A tryptophan, with its broad indole ring, is the most distinctive residue of the site considered here on a phage baseplate assembly protein from Gammaproteobacteria. It lies in a helical stretch that mixes aliphatic and charged side chains, next to a strand.

The target sequence is: MSSASGAAVEGESHLKQSIEDILLTPVGSRLMRREYGSALFSLLDQPDNEVTRLRLISAAVIALWKWEPRITPTQITFESVAQGARTMTISAQRSDSLSAITTDITI

The starting design, an 80-residue minibinder, is: NDAEFRFSLPPALIADRALDPGDDPDEEEILGRRFRRFSDEQFDEIVREAREILRRAGVSEEEIRRAIRKARRIWRRAKQ

Structure prediction before any mutation:
């Protein structure tokens, strides 16, 4: 299991790791918690257009609302990269401090 | 900048989920719990923004109206 750092226990990096884990875990892939994760992967086969982007945003927001209550997503944007991959940027507000957090994932 | 926190995600979420007929009851409950916190004025603004998003995406006015009716039904049910 690889980790980018041993970041602060209660800090921003814990929230970023949680956001990434939720979004990058396909629903149904966990043995003990099959509901956990996101439906993002079921959308990757669809054409890259505005409707698909709306569906990706919705899948991400619902997953984060369900599994990460310490944040409220405020903005999700996309940047297309080569070979059909996309960078999704998630901006969120922390519920306890109202501070902003931003993280990227590639899907 | 106050515009950065104008719930751009609730409009996009409303736009998408209202078009998708195949949702399960758990998603409707999650949406309802989050929508219930909006005032009438906040929800109307979210709907206005959702219309703009759908128009920019090329969705027909008829589909937009259906999507908005579904979102309003979910919101009204959650307020009860």
């Amino acid at each position: 299991m690889s980790s980018a750092s041993g970041a602060a226990v209660e800090g921003e990096s814990h929230l970023k790791q949680s956001i990434e884990d939720i979004l990058l875990t396909p629903v149904g892939s966990r043995l003990m918690r099959r509901e956990y994760g996101s439906a993002l992967f079921s959308l990757l086969d669809q054409p890259d257009n505005e409707v698909t982007r709306l569906r990706l945003i919705s899948a991400a927001v619902i997953a984060l609302w369900k599994w990460e209550p310490r944040i409220t997503p405020t903005q999700i944007t996309f940047e297309s990269v080569a070979q059909g991959a996309r960078t999704m940027t998630i901006s969120a507000q922390r519920s306890d401090s109202l501070s902003a957090i931003t993280t990227d994932i590639t899907i | 900048n106050d515009a950065e926190f104008r719930f751009s995600l609730p409009p996009a979420l409303i736009a998408d989920r209202a078009l998708d007929p195949g949702d399960d009851p758990d998603e409707e409950e999650i949406l309802g719990r989050r929508f219930r916190r909006f005032s009438d004025e906040q929800f109307d603004e979210i709907v206005r923004e959702a219309r703009e998003i759908l128009r920019r995406a090329g969705v027909s006015e008829e589909e937009i109206r259906r999507a908005i009716r579904k979102a309003r039904r979910i919101w009204r049910r959650a307020k009860q």

All structures and outcomes below come from computation, so a ranking reflects a predicted interface and not a measured affinity. Each variant is compared with its parent, the best design so far. The starting design has no reliably modelled position on the target.

The replacement D26E, in the binder's second helix, leaves the ranking unchanged. The acidic side chain grows by a methylene, but the binder's placement stays uncertain.

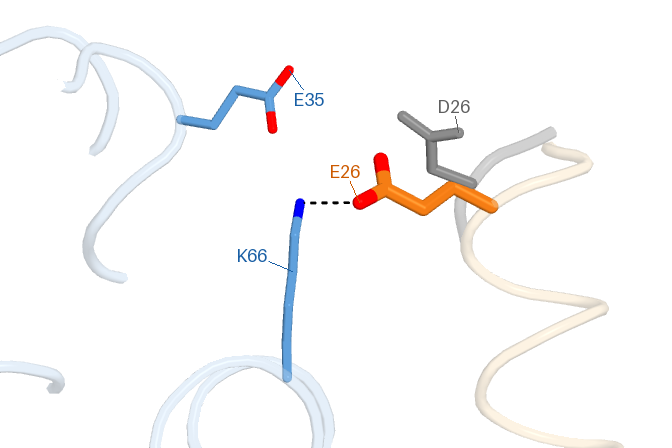
D26E with target Glu35 and Lys66; the old side chain is gray, the new one orange and the target's residues blue. Here and below, any dashes link polar atoms that lie close in one sampled model; the text follows the consensus of the predictions, so the two can differ.

L13P, in the first helix, ranks lower. Proline tends to disrupt helices, a plausible cause, although neither design docks clearly enough for contacts to confirm it.

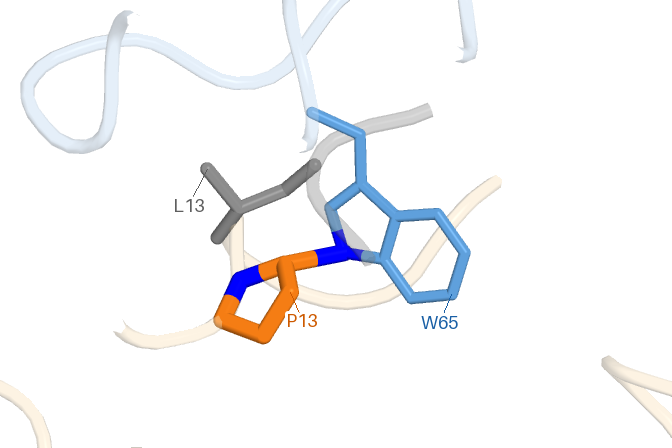
L13P with target Trp65, the old binder laid onto the new pose.

Together, the loop replacements F5R and R6Q rank level with the parent. Removing an aromatic ring and shifting a positive charge leaves the binding mode unresolved.

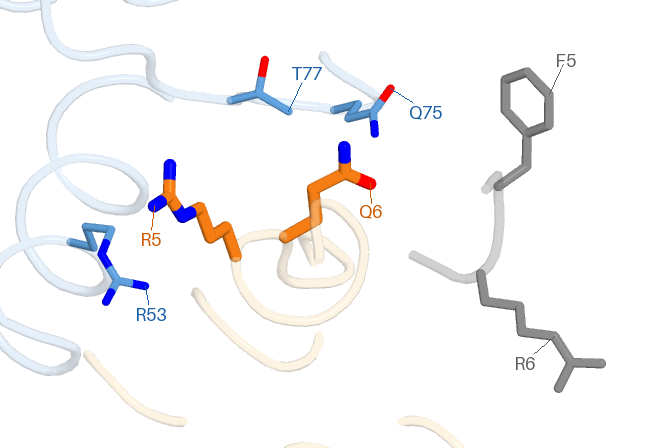
F5R and R6Q with target Arg53, Gln75 and Thr77, the old binder laid onto the new pose.

A variant with L9Q in the first helix and L54W and A57R in the third underperforms in silico. There are no dependable contacts to explain the result.

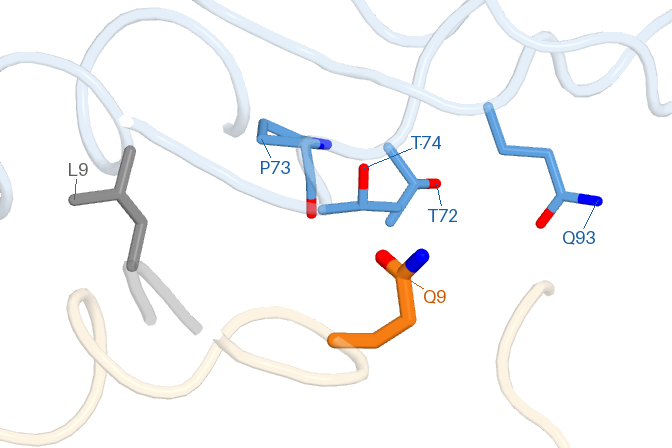
L9Q with target Thr72, Pro73, Thr74 and Gln93, the old binder laid onto the new pose.

S8Q, L9N and L13W, in and just before the first helix, are jointly expected to hurt. Losing two leucines may matter, but the complex remains undefined, and the starting design is still the parent.

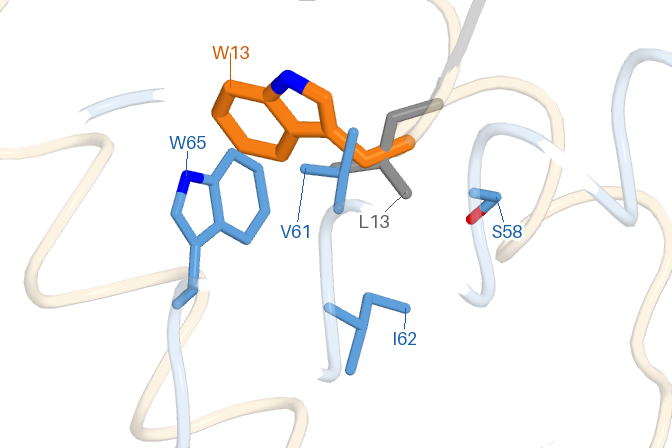
L13W with target Ser58, Val61, Ile62 and Trp65.

A12I, in the first helix, ranks higher. The binder now takes a well-defined position, with Ile12 against target Leu54 and Ile57. The larger, branched side chain probably reaches a hydrophobic patch that alanine's methyl group cannot cover. This variant becomes the parent.

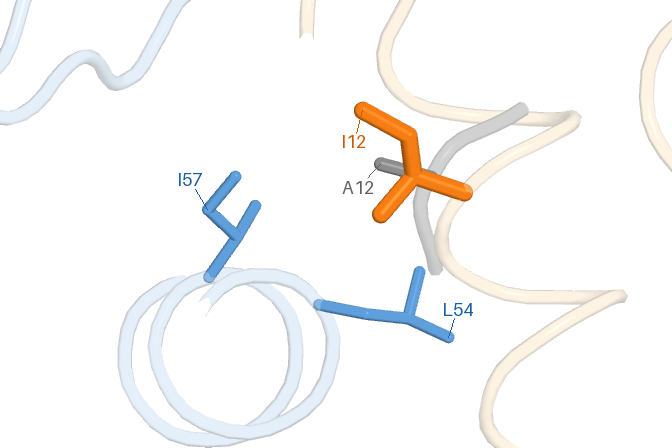
A12I with target Leu54 and Ile57.

On this background, D26E makes no appreciable difference. Binder Asp26 has no persistent partner, whereas glutamate lies against target Lys66 and forms a salt bridge. The cost of desolvating the charges may offset the gain, and the replacement is not kept.

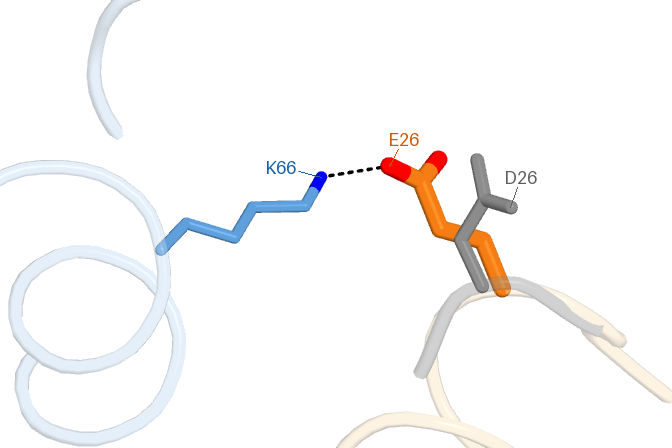
D26E with target Lys66.

With R34A in the second helix, the design is less likely to bind, by the model. Binder Arg34 rests on target Trp65, and truncating it leaves the docking uncertain. Its long side chain presumably helps cover the indole.

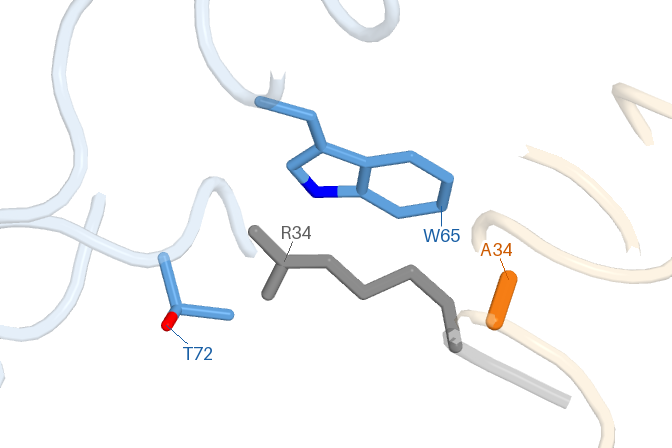
R34A with target Trp65 and Thr72, the variant laid onto the parent's pose.

L31A, a turn earlier in that helix, ranks far lower. Binder Leu31 also meets target Trp65, and with alanine the model no longer settles on a placement. This single replacement suggests that nonpolar bulk beside the tryptophan is central to the interface.

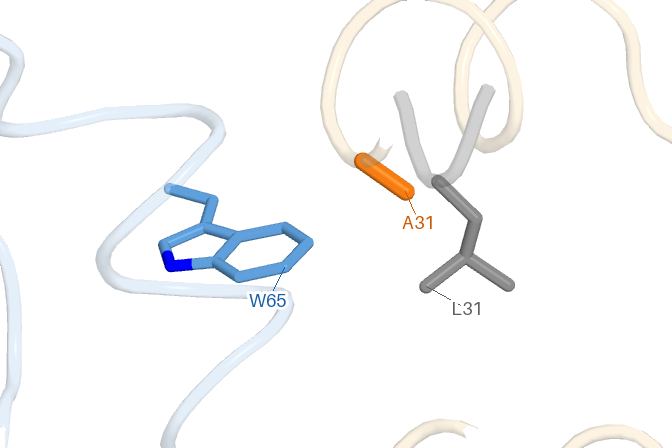
L31A with target Trp65.

The combination of N1W, E27Y and A57H underperforms in silico. In the parent, second-helix Glu27 lies against target Ile62, terminal Asn1 grazes target Arg53, and Ala57 just reaches target Glu50 and Val51. The variant has no trustworthy pose, and any of its new rings could be responsible.

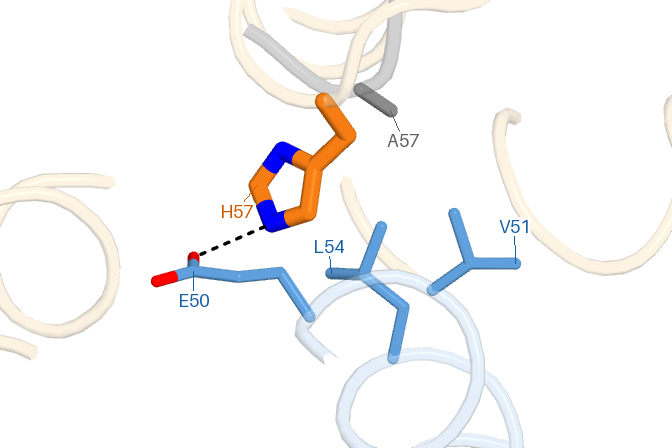
A57H with target Glu50, Val51 and Leu54.

F5N, R6N and I12L together are expected to hurt. The parent's Phe5 spans target Glu50, Arg53, Leu54 and Ile57, sharing the last two with binder Ile12, while its Arg6 brushes target Gln75. The defined pose is lost, perhaps because both side chains over that hydrophobic patch change at once.

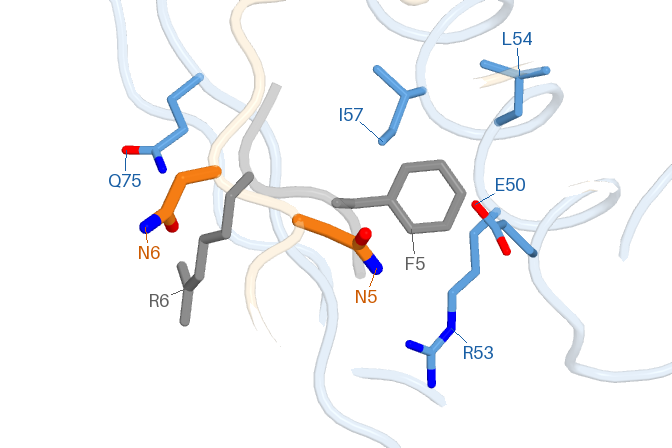
F5N and R6N with target Glu50, Arg53, Leu54, Ile57 and Gln75, the variant laid onto the parent's pose.

A variant carrying D2N, L19Y and A57L ranks far higher. In the first helix, Leu19 only skims target Val51, Leu54 and Arg55, whereas Tyr19 packs against them and makes a backbone hydrogen bond with Arg55. Binder Leu57 likewise turns a marginal approach to target Glu50 and Val51 into close contact. In the opening loop, Asn2 gives up aspartate's faint contact with target Thr77 and Phe78. Fuller packing around Val51 is a likely explanation, though no replacement is isolated. All three pass into the new parent.

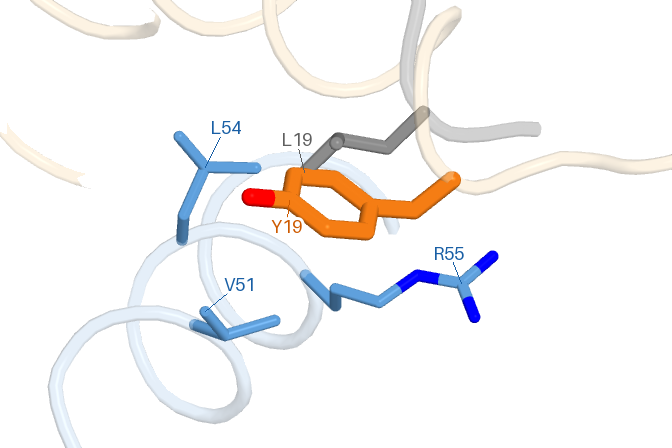
L19Y with target Val51, Leu54 and Arg55.

Pairing D16A with L57S makes binding much less likely, by the model. First-helix Asp16 sits against target Leu54 and Ser58, hydrogen bonds to that serine and forms a salt bridge with Arg55; alanine keeps only glancing contact with Leu54 and Ser58. Binder Ser57 loses leucine's packing and scarcely reaches target Glu50 and Leu54. Meanwhile, binder Ile53 takes over from Tyr19 against target Leu54. The lost polar bonds and the lost packing could both contribute.

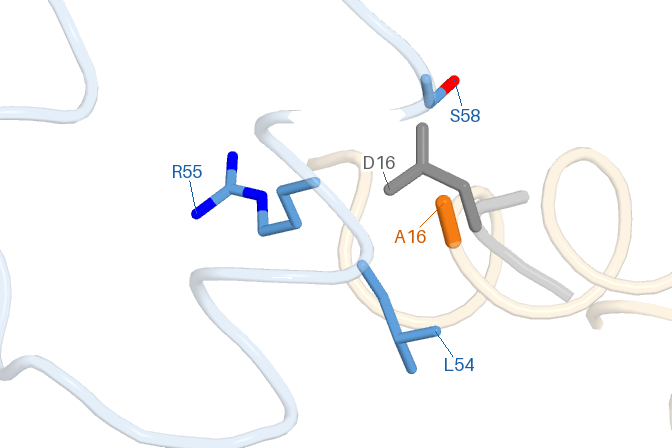
D16A with target Leu54, Arg55 and Ser58.

F5D ranks about the same as the parent. The ring's contacts with target Glu50, Arg53 and Leu54 give way to a light touch on Gln75 and Thr77, suggesting that this loop residue contributes little at this stage.

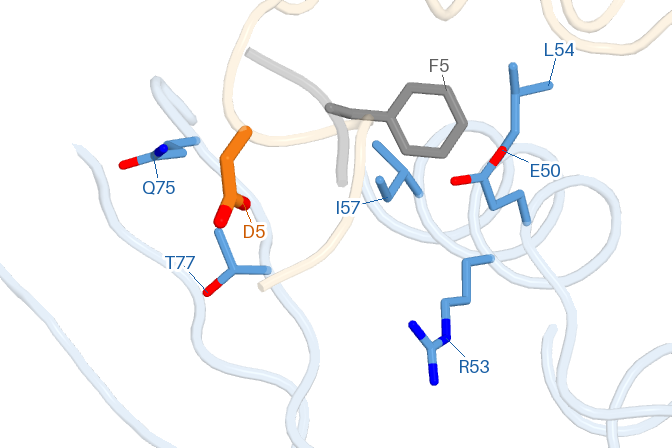
F5D with target Glu50, Arg53, Leu54, Ile57, Gln75 and Thr77.

F5L, at the same position, is neutral in silico. Leucine lies against target Leu54 and Ile57, preserving nonpolar contact without any evident advantage, so the parent retains Phe5.

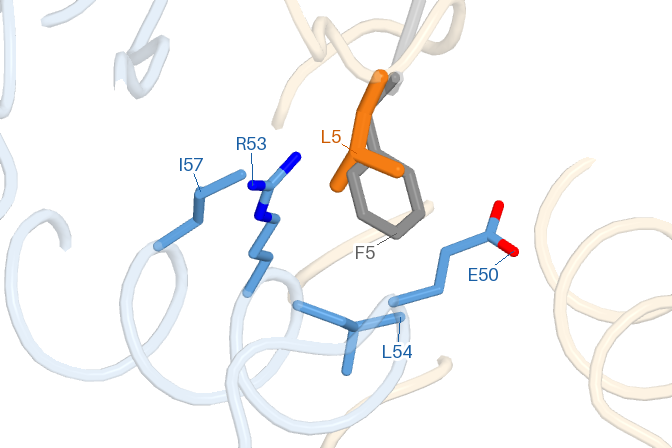
F5L with target Glu50, Arg53, Leu54 and Ile57.

Y19W, I30W and F35L together underperform by a wide margin in silico. Besides Tyr19's packing and hydrogen bond, the parent has second-helix Ile30 against target Trp65 and Lys66, and Phe35 in slight contact with that tryptophan. The variant cannot be placed with confidence. The new indoles may be too bulky, but the individual effects cannot be separated.

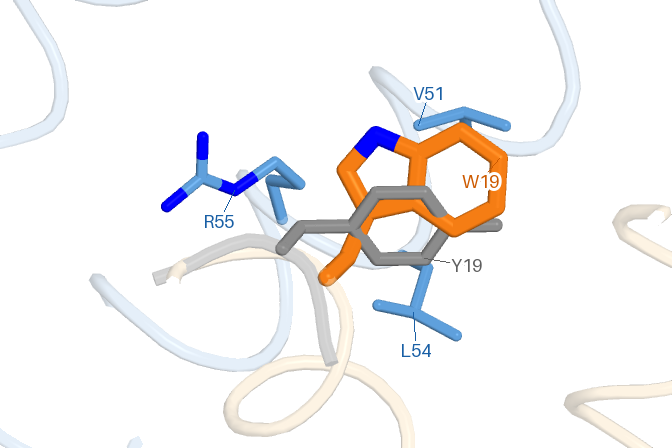
Y19W with target Val51, Leu54 and Arg55, the variant laid onto the parent's pose.

D20N, in the loop after the first helix, and W75R, in the fourth helix, are together expected to help. Binder Asp20's salt bridge with target Arg55 fades to a slight contact, and neither residue at binder position 75 steadily engages the target. Elsewhere, binder Leu31 gains packing against target Ile62 while Tyr19 leaves target Leu54. These contacts do not clearly explain the gain. Both replacements are carried forward.

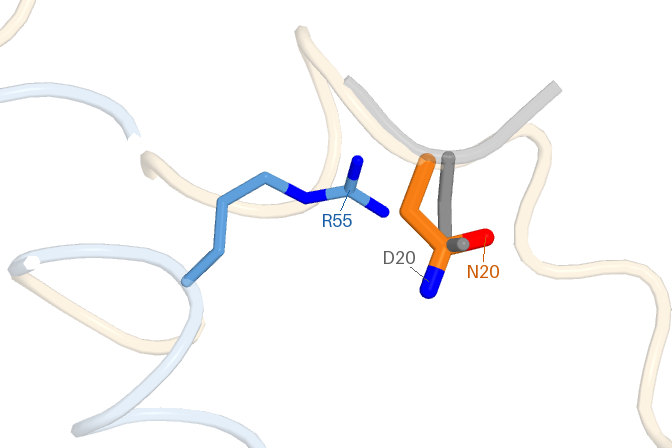
D20N with target Arg55.

L57E ranks far below this parent. Like leucine, glutamate lies against target Glu50, but it brings a negative charge close to another, so repulsion is the likely cause. Binder Leu31 also loses contact with target Trp65, although Tyr19 regains target Leu54.

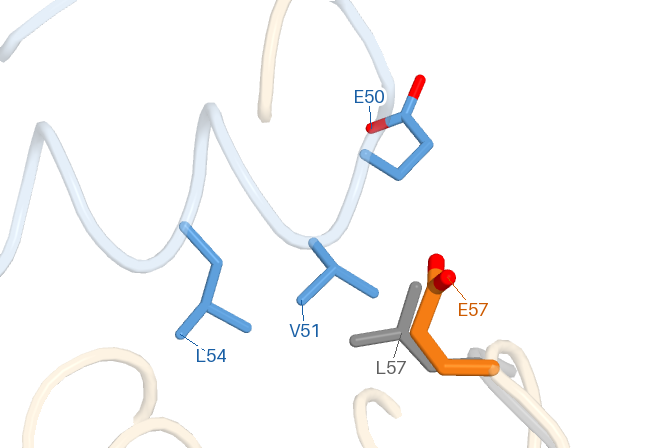
L57E with target Glu50, Val51 and Leu54.

D26E combined with R34Q leaves the ranking essentially where it is. Binder Asp26 already forms a salt bridge with target Lys66 in this parent, and glutamate keeps it while adding packing. Binder Gln34 rests on target Trp65 as arginine does, which, given the alanine result, suggests that reach matters more than charge there. Neither replacement is retained.

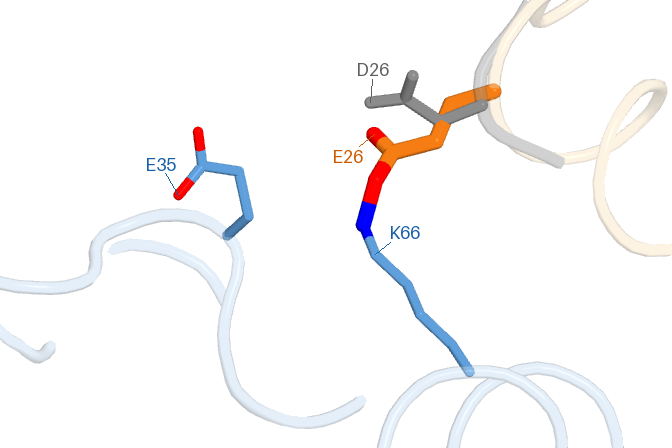
D26E with target Glu35 and Lys66.

The best design overall carries D2N, A12I, L19Y, D20N, A57L and W75R. It ranks far higher than the start and has a confidently predicted interface.

Its sequence is: NNAEFRFSLPPILIADRAYNPGDDPDEEEILGRRFRRFSDEQFDEIVREAREILRRLGVSEEEIRRAIRKARRIRRRAKQ

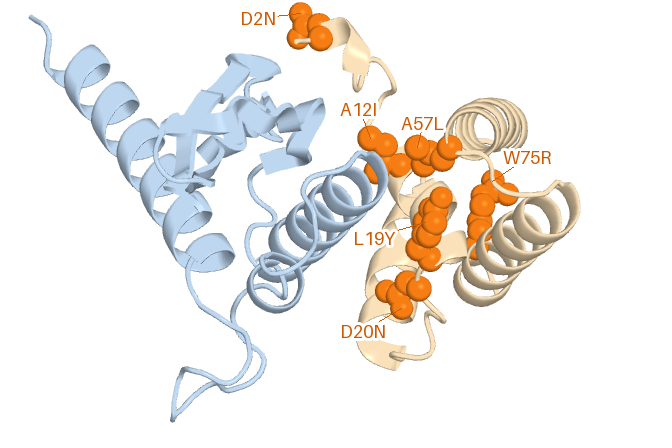
The whole final complex, with the target pale blue, the binder pale orange and side chains that differ from the start as orange spheres.

The predictions favor a binder that covers the target's helical face from Glu50 to Lys66. On the binder's first helix, they favor a branched hydrophobe, Ile12, against target Leu54 and Ile57. Binder Asp16, bonded to target Arg55 and Ser58, and Tyr19, over target Val51 and Arg55, also appear useful, though their evidence comes from combined replacements. Binder Leu9 reaches target Val61 and the strand, while Leu13 meets target Ser58, Val61, Ile62 and Trp65.

On the second helix, the model prefers nonpolar bulk at Leu31 and a long side chain, arginine or glutamine, at position 34, both joining Ile30 around target Trp65. Binder Glu27 adjoins target Ile62, and either acid serves at position 26 opposite target Lys66. On the third helix, leucine is the best-ranked choice at position 57, whereas loop position 5 is tolerant once the rest is in place. The predictions argue against alanine at binder positions 31 and 34, proline at position 13, and a negative charge at position 57 beside target Glu50.